Fitting a nanobody to a LytTR family regulator

The target, a LytTR family transcriptional regulator from Mangrovimonas sp., offers a site where greasy side chains lie next to a helix bearing glutamates. A binder has to cover the hydrocarbon without stranding charged groups away from water. Ours is a nanobody, numbered sequentially along its chain. All structures and binding outcomes here are computed predictions, not measurements.

Target: MQIEIKNILYVKSELKYVEIHTVKKKYVLRYSLAELLEIMPNDHFIQVHKSYIVNKNVVDHIGINYLLINGHEIPYSSQRKEALLKAFNFL

Starting nanobody: EVQLVESGGGLVQPGGSLRLSCVGSGRFDSVYRAGWYRQAPGQEPEFLARIELFAPAEYADSVKGRFTISRDLAKSTVYLQMDYLKPEDTAVYYCNARIPRGGTTAWGQGTQVTVSS

Each step mutates the running best, initially this starting design.

If Tyr32Phe and Leu53Ser are tested together, they should come out behind the running best. The binder's Tyr32, in CDR1, rests on target Ile39. Its Leu53, in CDR2, lies against target Ile3, Leu29 and Tyr31 and forms a backbone hydrogen bond with Ile3. The variant has no reliable pose, though serine plausibly covers too little of that greasy surface.

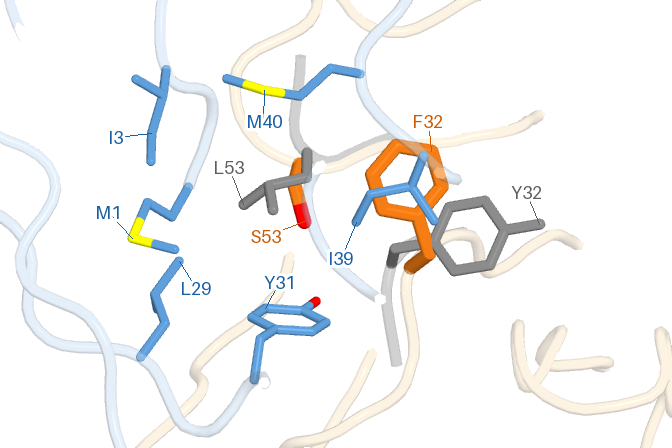
Leu53Ser and Tyr32Phe overlaid on the earlier pose near target Ile3, Leu29, Tyr31 and Ile39, with old side chains gray, new ones orange and target residues blue. In every panel, a dashed line is a polar contact in that particular model; the description keeps to bonds found in a majority of the models.

With Phe54Tyr and Ala55Tyr in CDR2, the binder is predicted to grip the target worse. Its Phe54 sits in a pocket of target Ile3, Ile5, Ile8, Ile20, Leu36, Ile39, Met40 and Pro41, while its Ala55 only grazes target Gln2. No trustworthy complex emerges, perhaps because burying a hydroxyl in that pocket is costly.

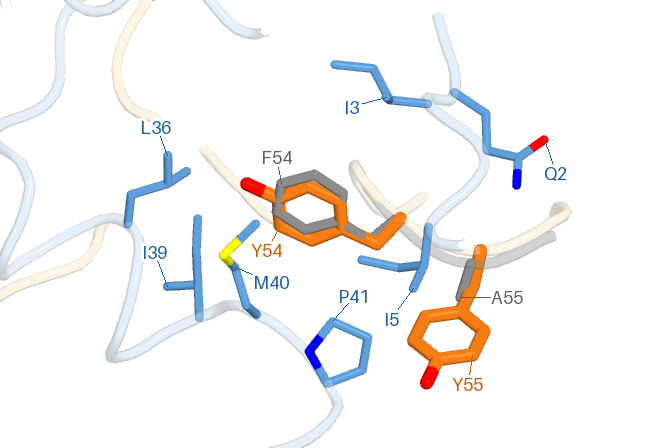
Phe54Tyr and Ala55Tyr overlaid on the earlier pose near target Gln2, Ile3, Ile5 and Leu36.

The next change is Arg27Leu alone, and the predicted hold is looser. The binder's Arg27, in CDR1, forms a salt bridge with target Glu35, which leucine cannot do. The pose becomes uncertain, suggesting that this design relies on the arginine.

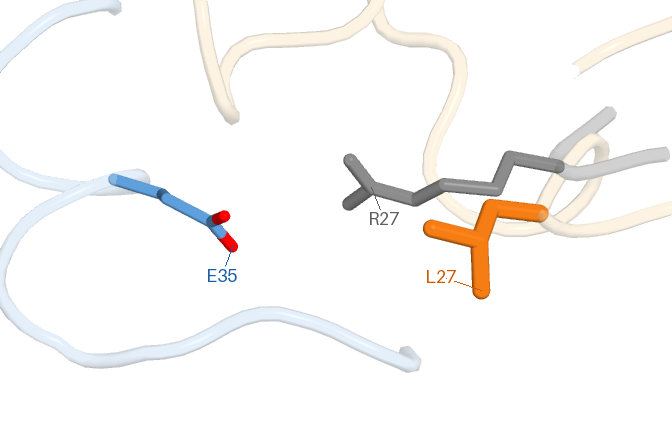
Arg27Leu beside target Glu35.

Modeling suggests that Tyr32Pro, Glu52Asp and Phe54Tyr loosen binding. The binder's Glu52 only brushes target Met1 and Gln2, so the likelier causes are the ring removed from target Ile39 and the hydroxyl added at the pocket. Without a dependable pose, these cannot be separated.

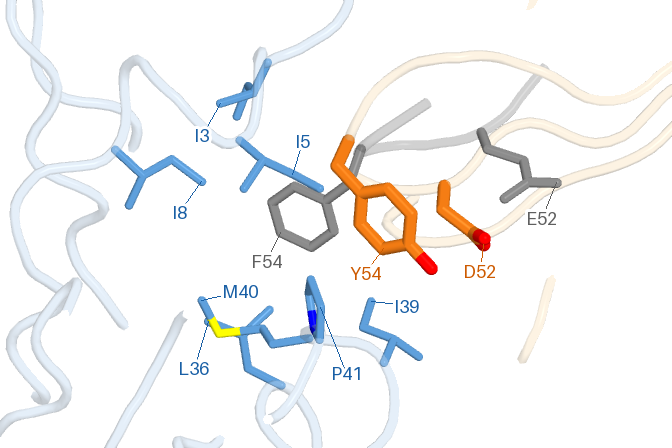
Phe54Tyr and Glu52Asp with target Ile3, Ile5, Ile8 and Leu36.

When Leu53Met and Ala55Tyr are introduced, predicted binding holds about steady. Methionine, also nonpolar, keeps leucine's packing and backbone hydrogen bond. The binder's Tyr55 reaches target Pro41, but its Phe54 loses that contact and its Asp29 comes off target Arg30. Tyr55 is tolerated here, which points toward Phe54Tyr as the earlier problem. The starting design stays.

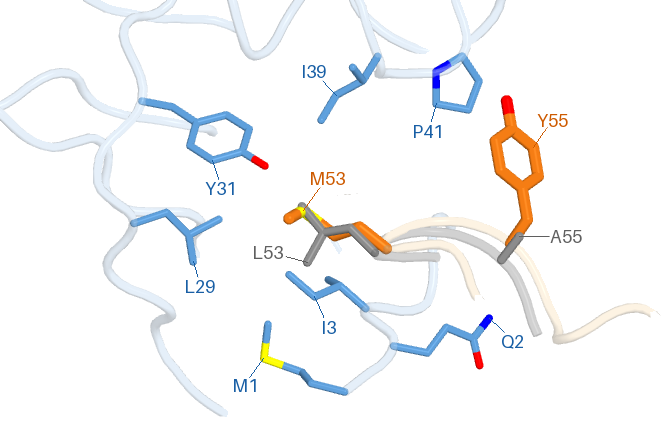
Leu53Met and Ala55Tyr with target Ile3, Leu29, Tyr31 and Pro41.

If Val31Ser and Phe54Tyr are tested, they should fall behind the running best. The binder's Val31 hardly meets target Tyr31, so suspicion again rests on the pocket hydroxyl, though the variant cannot be placed with confidence.

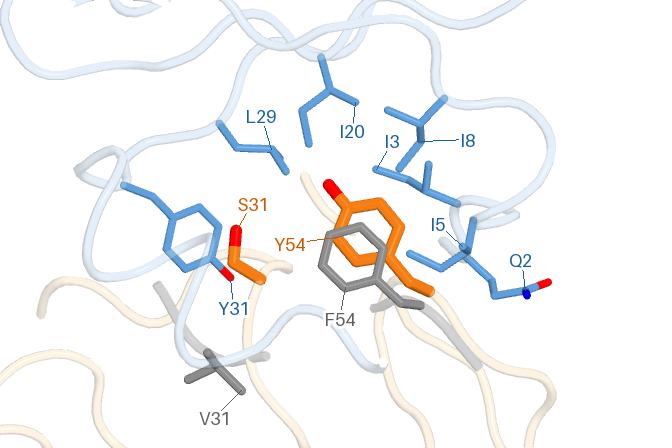
Phe54Tyr and Val31Ser overlaid on the earlier pose near target Ile3, Ile5, Ile20 and Tyr31.

With Asp29Tyr, Ser30Ile and Tyr32Arg, the expected grip is worse. In CDR1, Asp29 leans on target Arg30, and Ser30 skims target Arg30 and Tyr31. The mutations remove an acid beside an arginine and put a charge where a ring met target Ile39. Either could explain the unsettled pose.

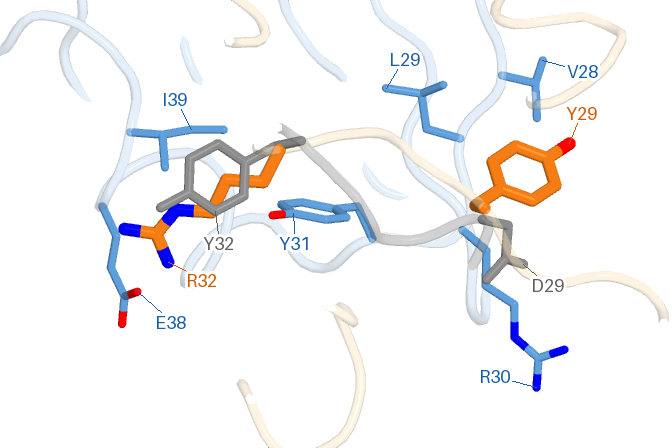
Tyr32Arg and Asp29Tyr with target Arg30, Tyr31 and Ile39.

The change is now Tyr32Ser alone, and the modeled hold is looser, with no convincing pose. Serine keeps a hydroxyl but lacks the ring, so the binder's Tyr32 probably contributes through the surface it lays on target Ile39.

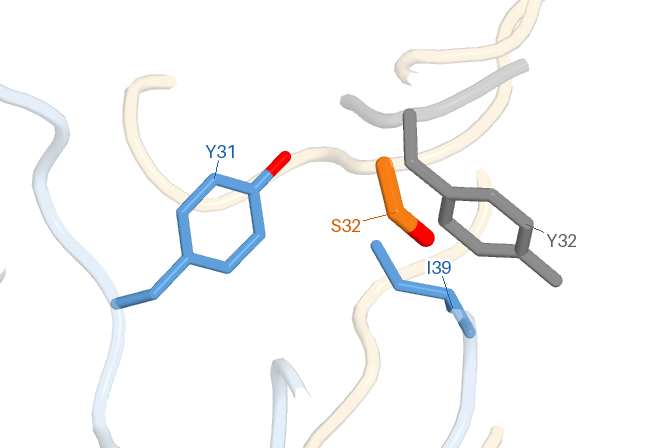
Tyr32Ser with target Tyr31 and Ile39.

Modeling suggests that Tyr32Leu, Ile51Leu and Pro56Val weaken binding and leave the pose in doubt. The binder's Ile51 and Pro56 only graze target Met1 and Gln2, respectively. Leucine may be a poor substitute for a flat ring on target Ile39, or the other mutations may reshape CDR2.

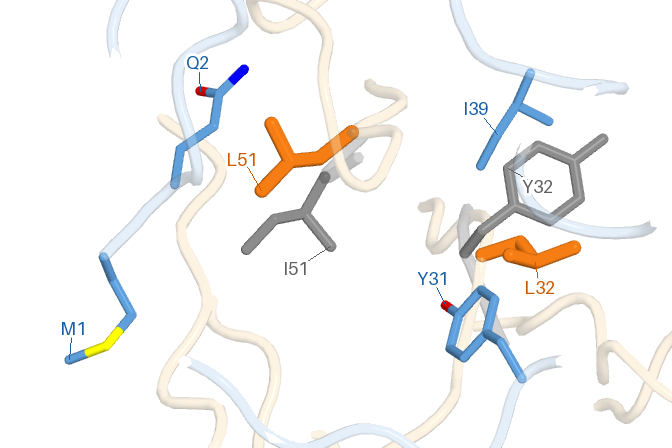
Tyr32Leu and Ile51Leu with target Met1, Gln2, Tyr31 and Ile39.

When Phe54Arg, Ala55Val and Pro100Arg are introduced, predicted binding declines. The binder's Pro100, in CDR3, nestles against target Tyr31, Glu35 and Ile39. Both arginines replace nonpolar rings with charge, which seems especially unsuited to the pocket, but there is no firm pose to inspect.

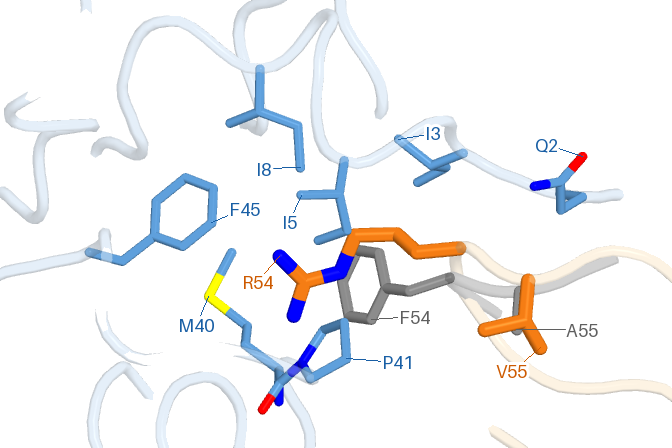
Phe54Arg and Ala55Val overlaid on the earlier pose near target Ile3, Ile5, Ile8 and Met40.

If Asp29Thr and Arg101Tyr are tested, they should trail the running best. The binder's Arg101, in CDR3, lies along target Glu35 and has a backbone hydrogen bond with target Glu38. Both mutations remove a charge near an opposite one on the target, and the uncertain pose cannot tell us which matters.

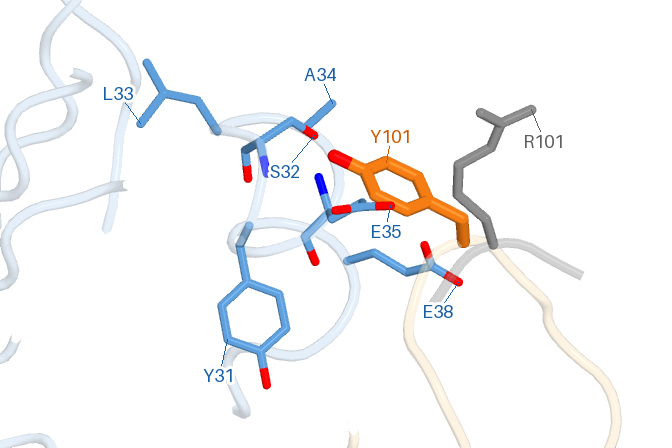
Arg101Tyr overlaid on the earlier pose near target Ala34, Glu35 and Glu38.

With Tyr32Leu and Phe54Tyr, the binder is predicted to grip worse, again without a credible pose. This disturbs both the ring on target Ile39 and the ring in the pocket, so either may be responsible.

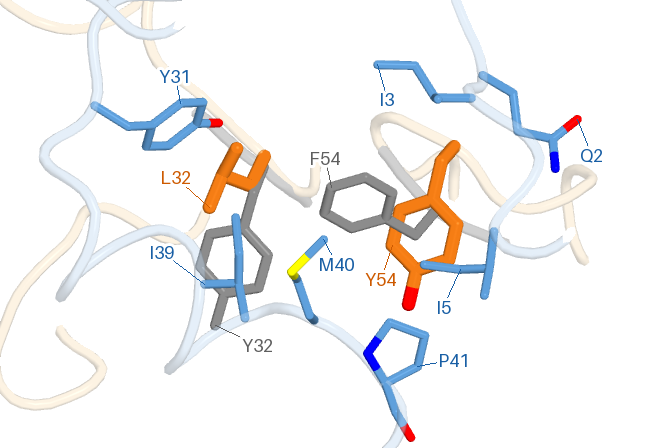
Phe54Tyr and Tyr32Leu overlaid on the earlier pose near target Ile3, Ile5, Tyr31 and Ile39.

Next come Arg27Leu and Glu52Lys, and the computed hold is looser. The salt bridge to target Glu35 is again removed, and reversing a charge at the rim near target Met1 and Gln2 does not restore a reliable pose.

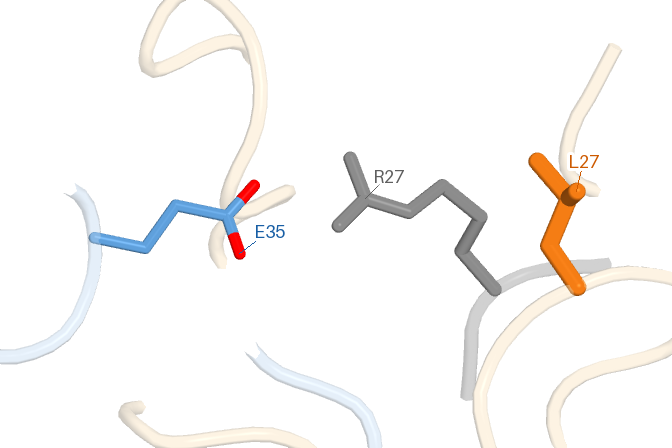
Arg27Leu next to target Glu35.

Modeling suggests that Tyr32Asp and Arg101Glu loosen binding. One puts an acid where a ring covered target Ile39, and the other puts one beside target Glu35 and Glu38. Lost packing and repulsion are both plausible, though the geometry is unresolved.

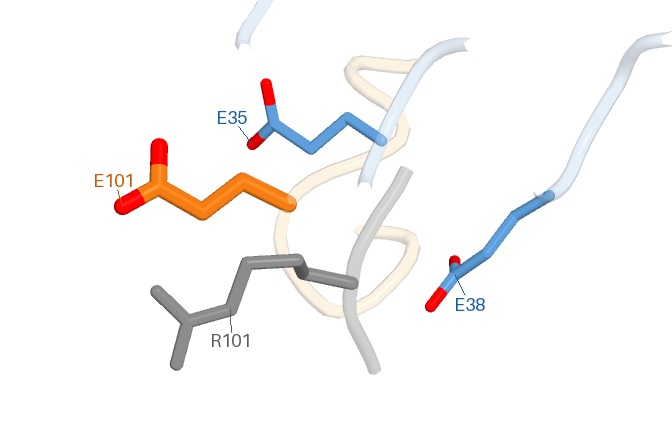
Arg101Glu with target Glu35 and Glu38.

When Glu58Lys, Arg101Tyr and Thr105Asp are introduced, predicted binding improves greatly. The binder's Tyr101 lies across target Ala34, Glu35 and Glu38 and hydrogen bonds to the backbone of Ala34. Binder positions 58 in CDR2 and 105 in CDR3 have no lasting target contact before or after. The tyrosine is the visible difference, but it fared worse alongside Asp29Thr, so either that mutation hurt or these partners help. All three are carried forward.

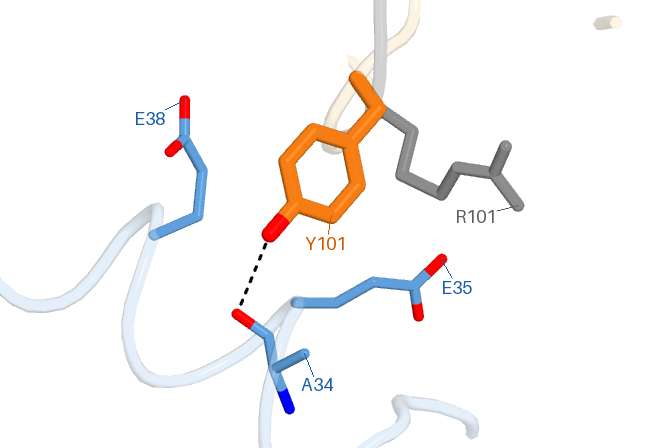
Arg101Tyr with target Ala34, Glu35 and Glu38.

If Ser30Asn and Ile99Arg are added, they should come out ahead of the running best. The binder's Asn30 keeps serine's backbone hydrogen bond with target Tyr31, now packs against that residue, and hydrogen bonds to target Glu35. The binder's Tyr32 also settles on target Tyr31, while its Arg27 gives up the salt bridge. Asparagine may be taking over as the glutamate's partner. Position 99 in CDR3 makes no steady contact either way, but arginine could still contribute. Both are kept.

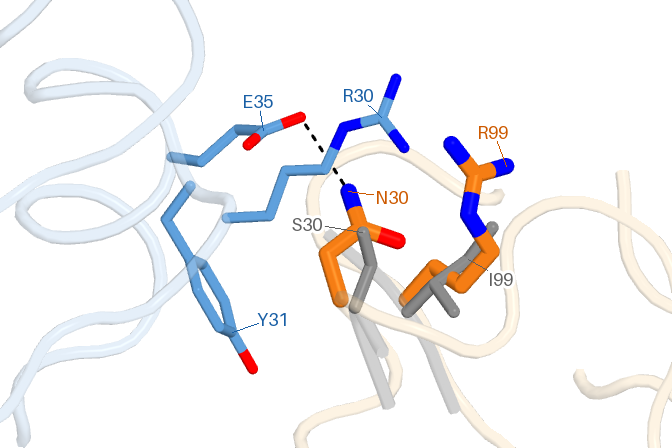
Ser30Asn and Ile99Arg with target Arg30, Tyr31 and Glu35.

With Leu53Tyr, Ala55Gly and Tyr101Phe, the predicted grip is far worse and no clear pose remains. Tyrosine may crowd the space by target Ile3, Leu29 and Tyr31, glycine may make CDR2 floppier, and phenylalanine lacks the hydroxyl that probably bonds to target Ala34. Their separate effects are unknown.

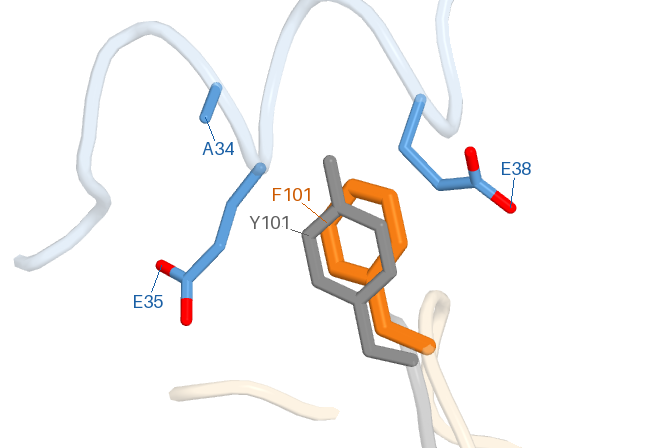
Tyr101Phe overlaid on the earlier pose near target Ala34, Glu35 and Glu38.

The next change is Gly102Arg alone, and the predicted hold is tighter. Neither residue at this CDR3 position makes steady contact with the target. Elsewhere, the binder's Arg27 now lies against target Arg30 and hydrogen bonds to its backbone, despite their like charges, while its Asn30 stops packing on target Tyr31. These shifts do not readily explain the gain. The mutation is kept.

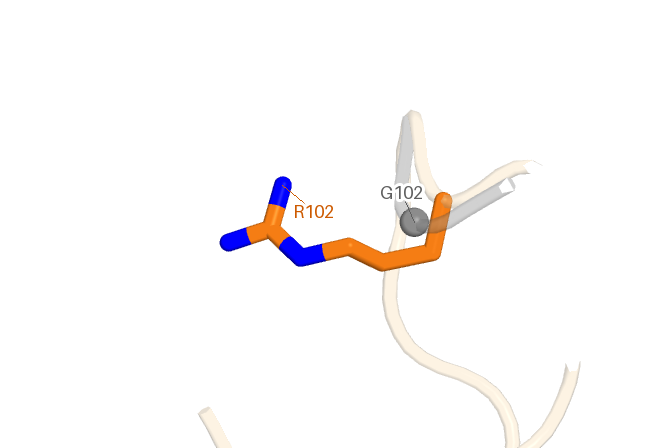
Gly102Arg, with no target residue close enough to be drawn.

The best design overall carries Ser30Asn, Glu58Lys, Ile99Arg, Arg101Tyr, Gly102Arg and Thr105Asp. It has a confidently modeled interface and is predicted to bind far better than the start.

Final nanobody: EVQLVESGGGLVQPGGSLRLSCVGSGRFDNVYRAGWYRQAPGQEPEFLARIELFAPAKYADSVKGRFTISRDLAKSTVYLQMDYLKPEDTAVYYCNARRPYRGTDAWGQGTQVTVSS

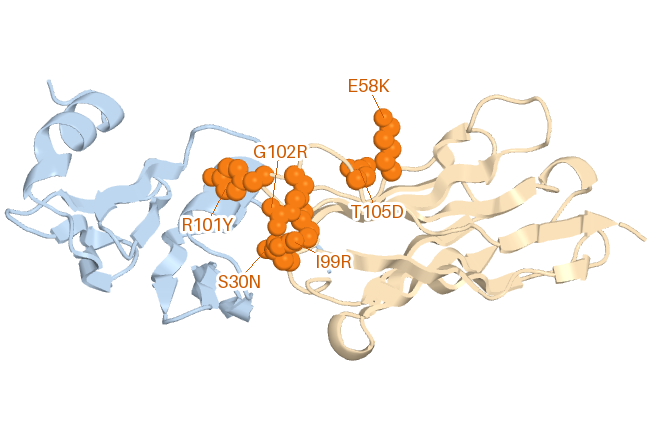
The whole final complex, with the target pale blue, the binder pale orange and side chains that differ from the start as orange spheres.

The predictions favor a nonpolar core: the binder's Phe54 in the pocket, leucine or perhaps methionine at 53 against target Ile3, and Tyr32 and Pro100 over target Tyr31 and Ile39. Around it they favor well-placed polar groups, with the binder's Tyr101 bonding to the backbone of target Ala34, its Asn30 to target Glu35, its Asp29 forming a salt bridge with target Arg30, and its Arg27 meeting that residue's backbone.

They disfavor a hydroxyl or charge at binder position 54, serine or tyrosine at 53, an acid at 101, and replacing Arg27, Asp29 or Tyr32. Only Arg27Leu and Tyr32Ser were isolated among these, both in the starting design, so the other cautions are inferences from combined mutations.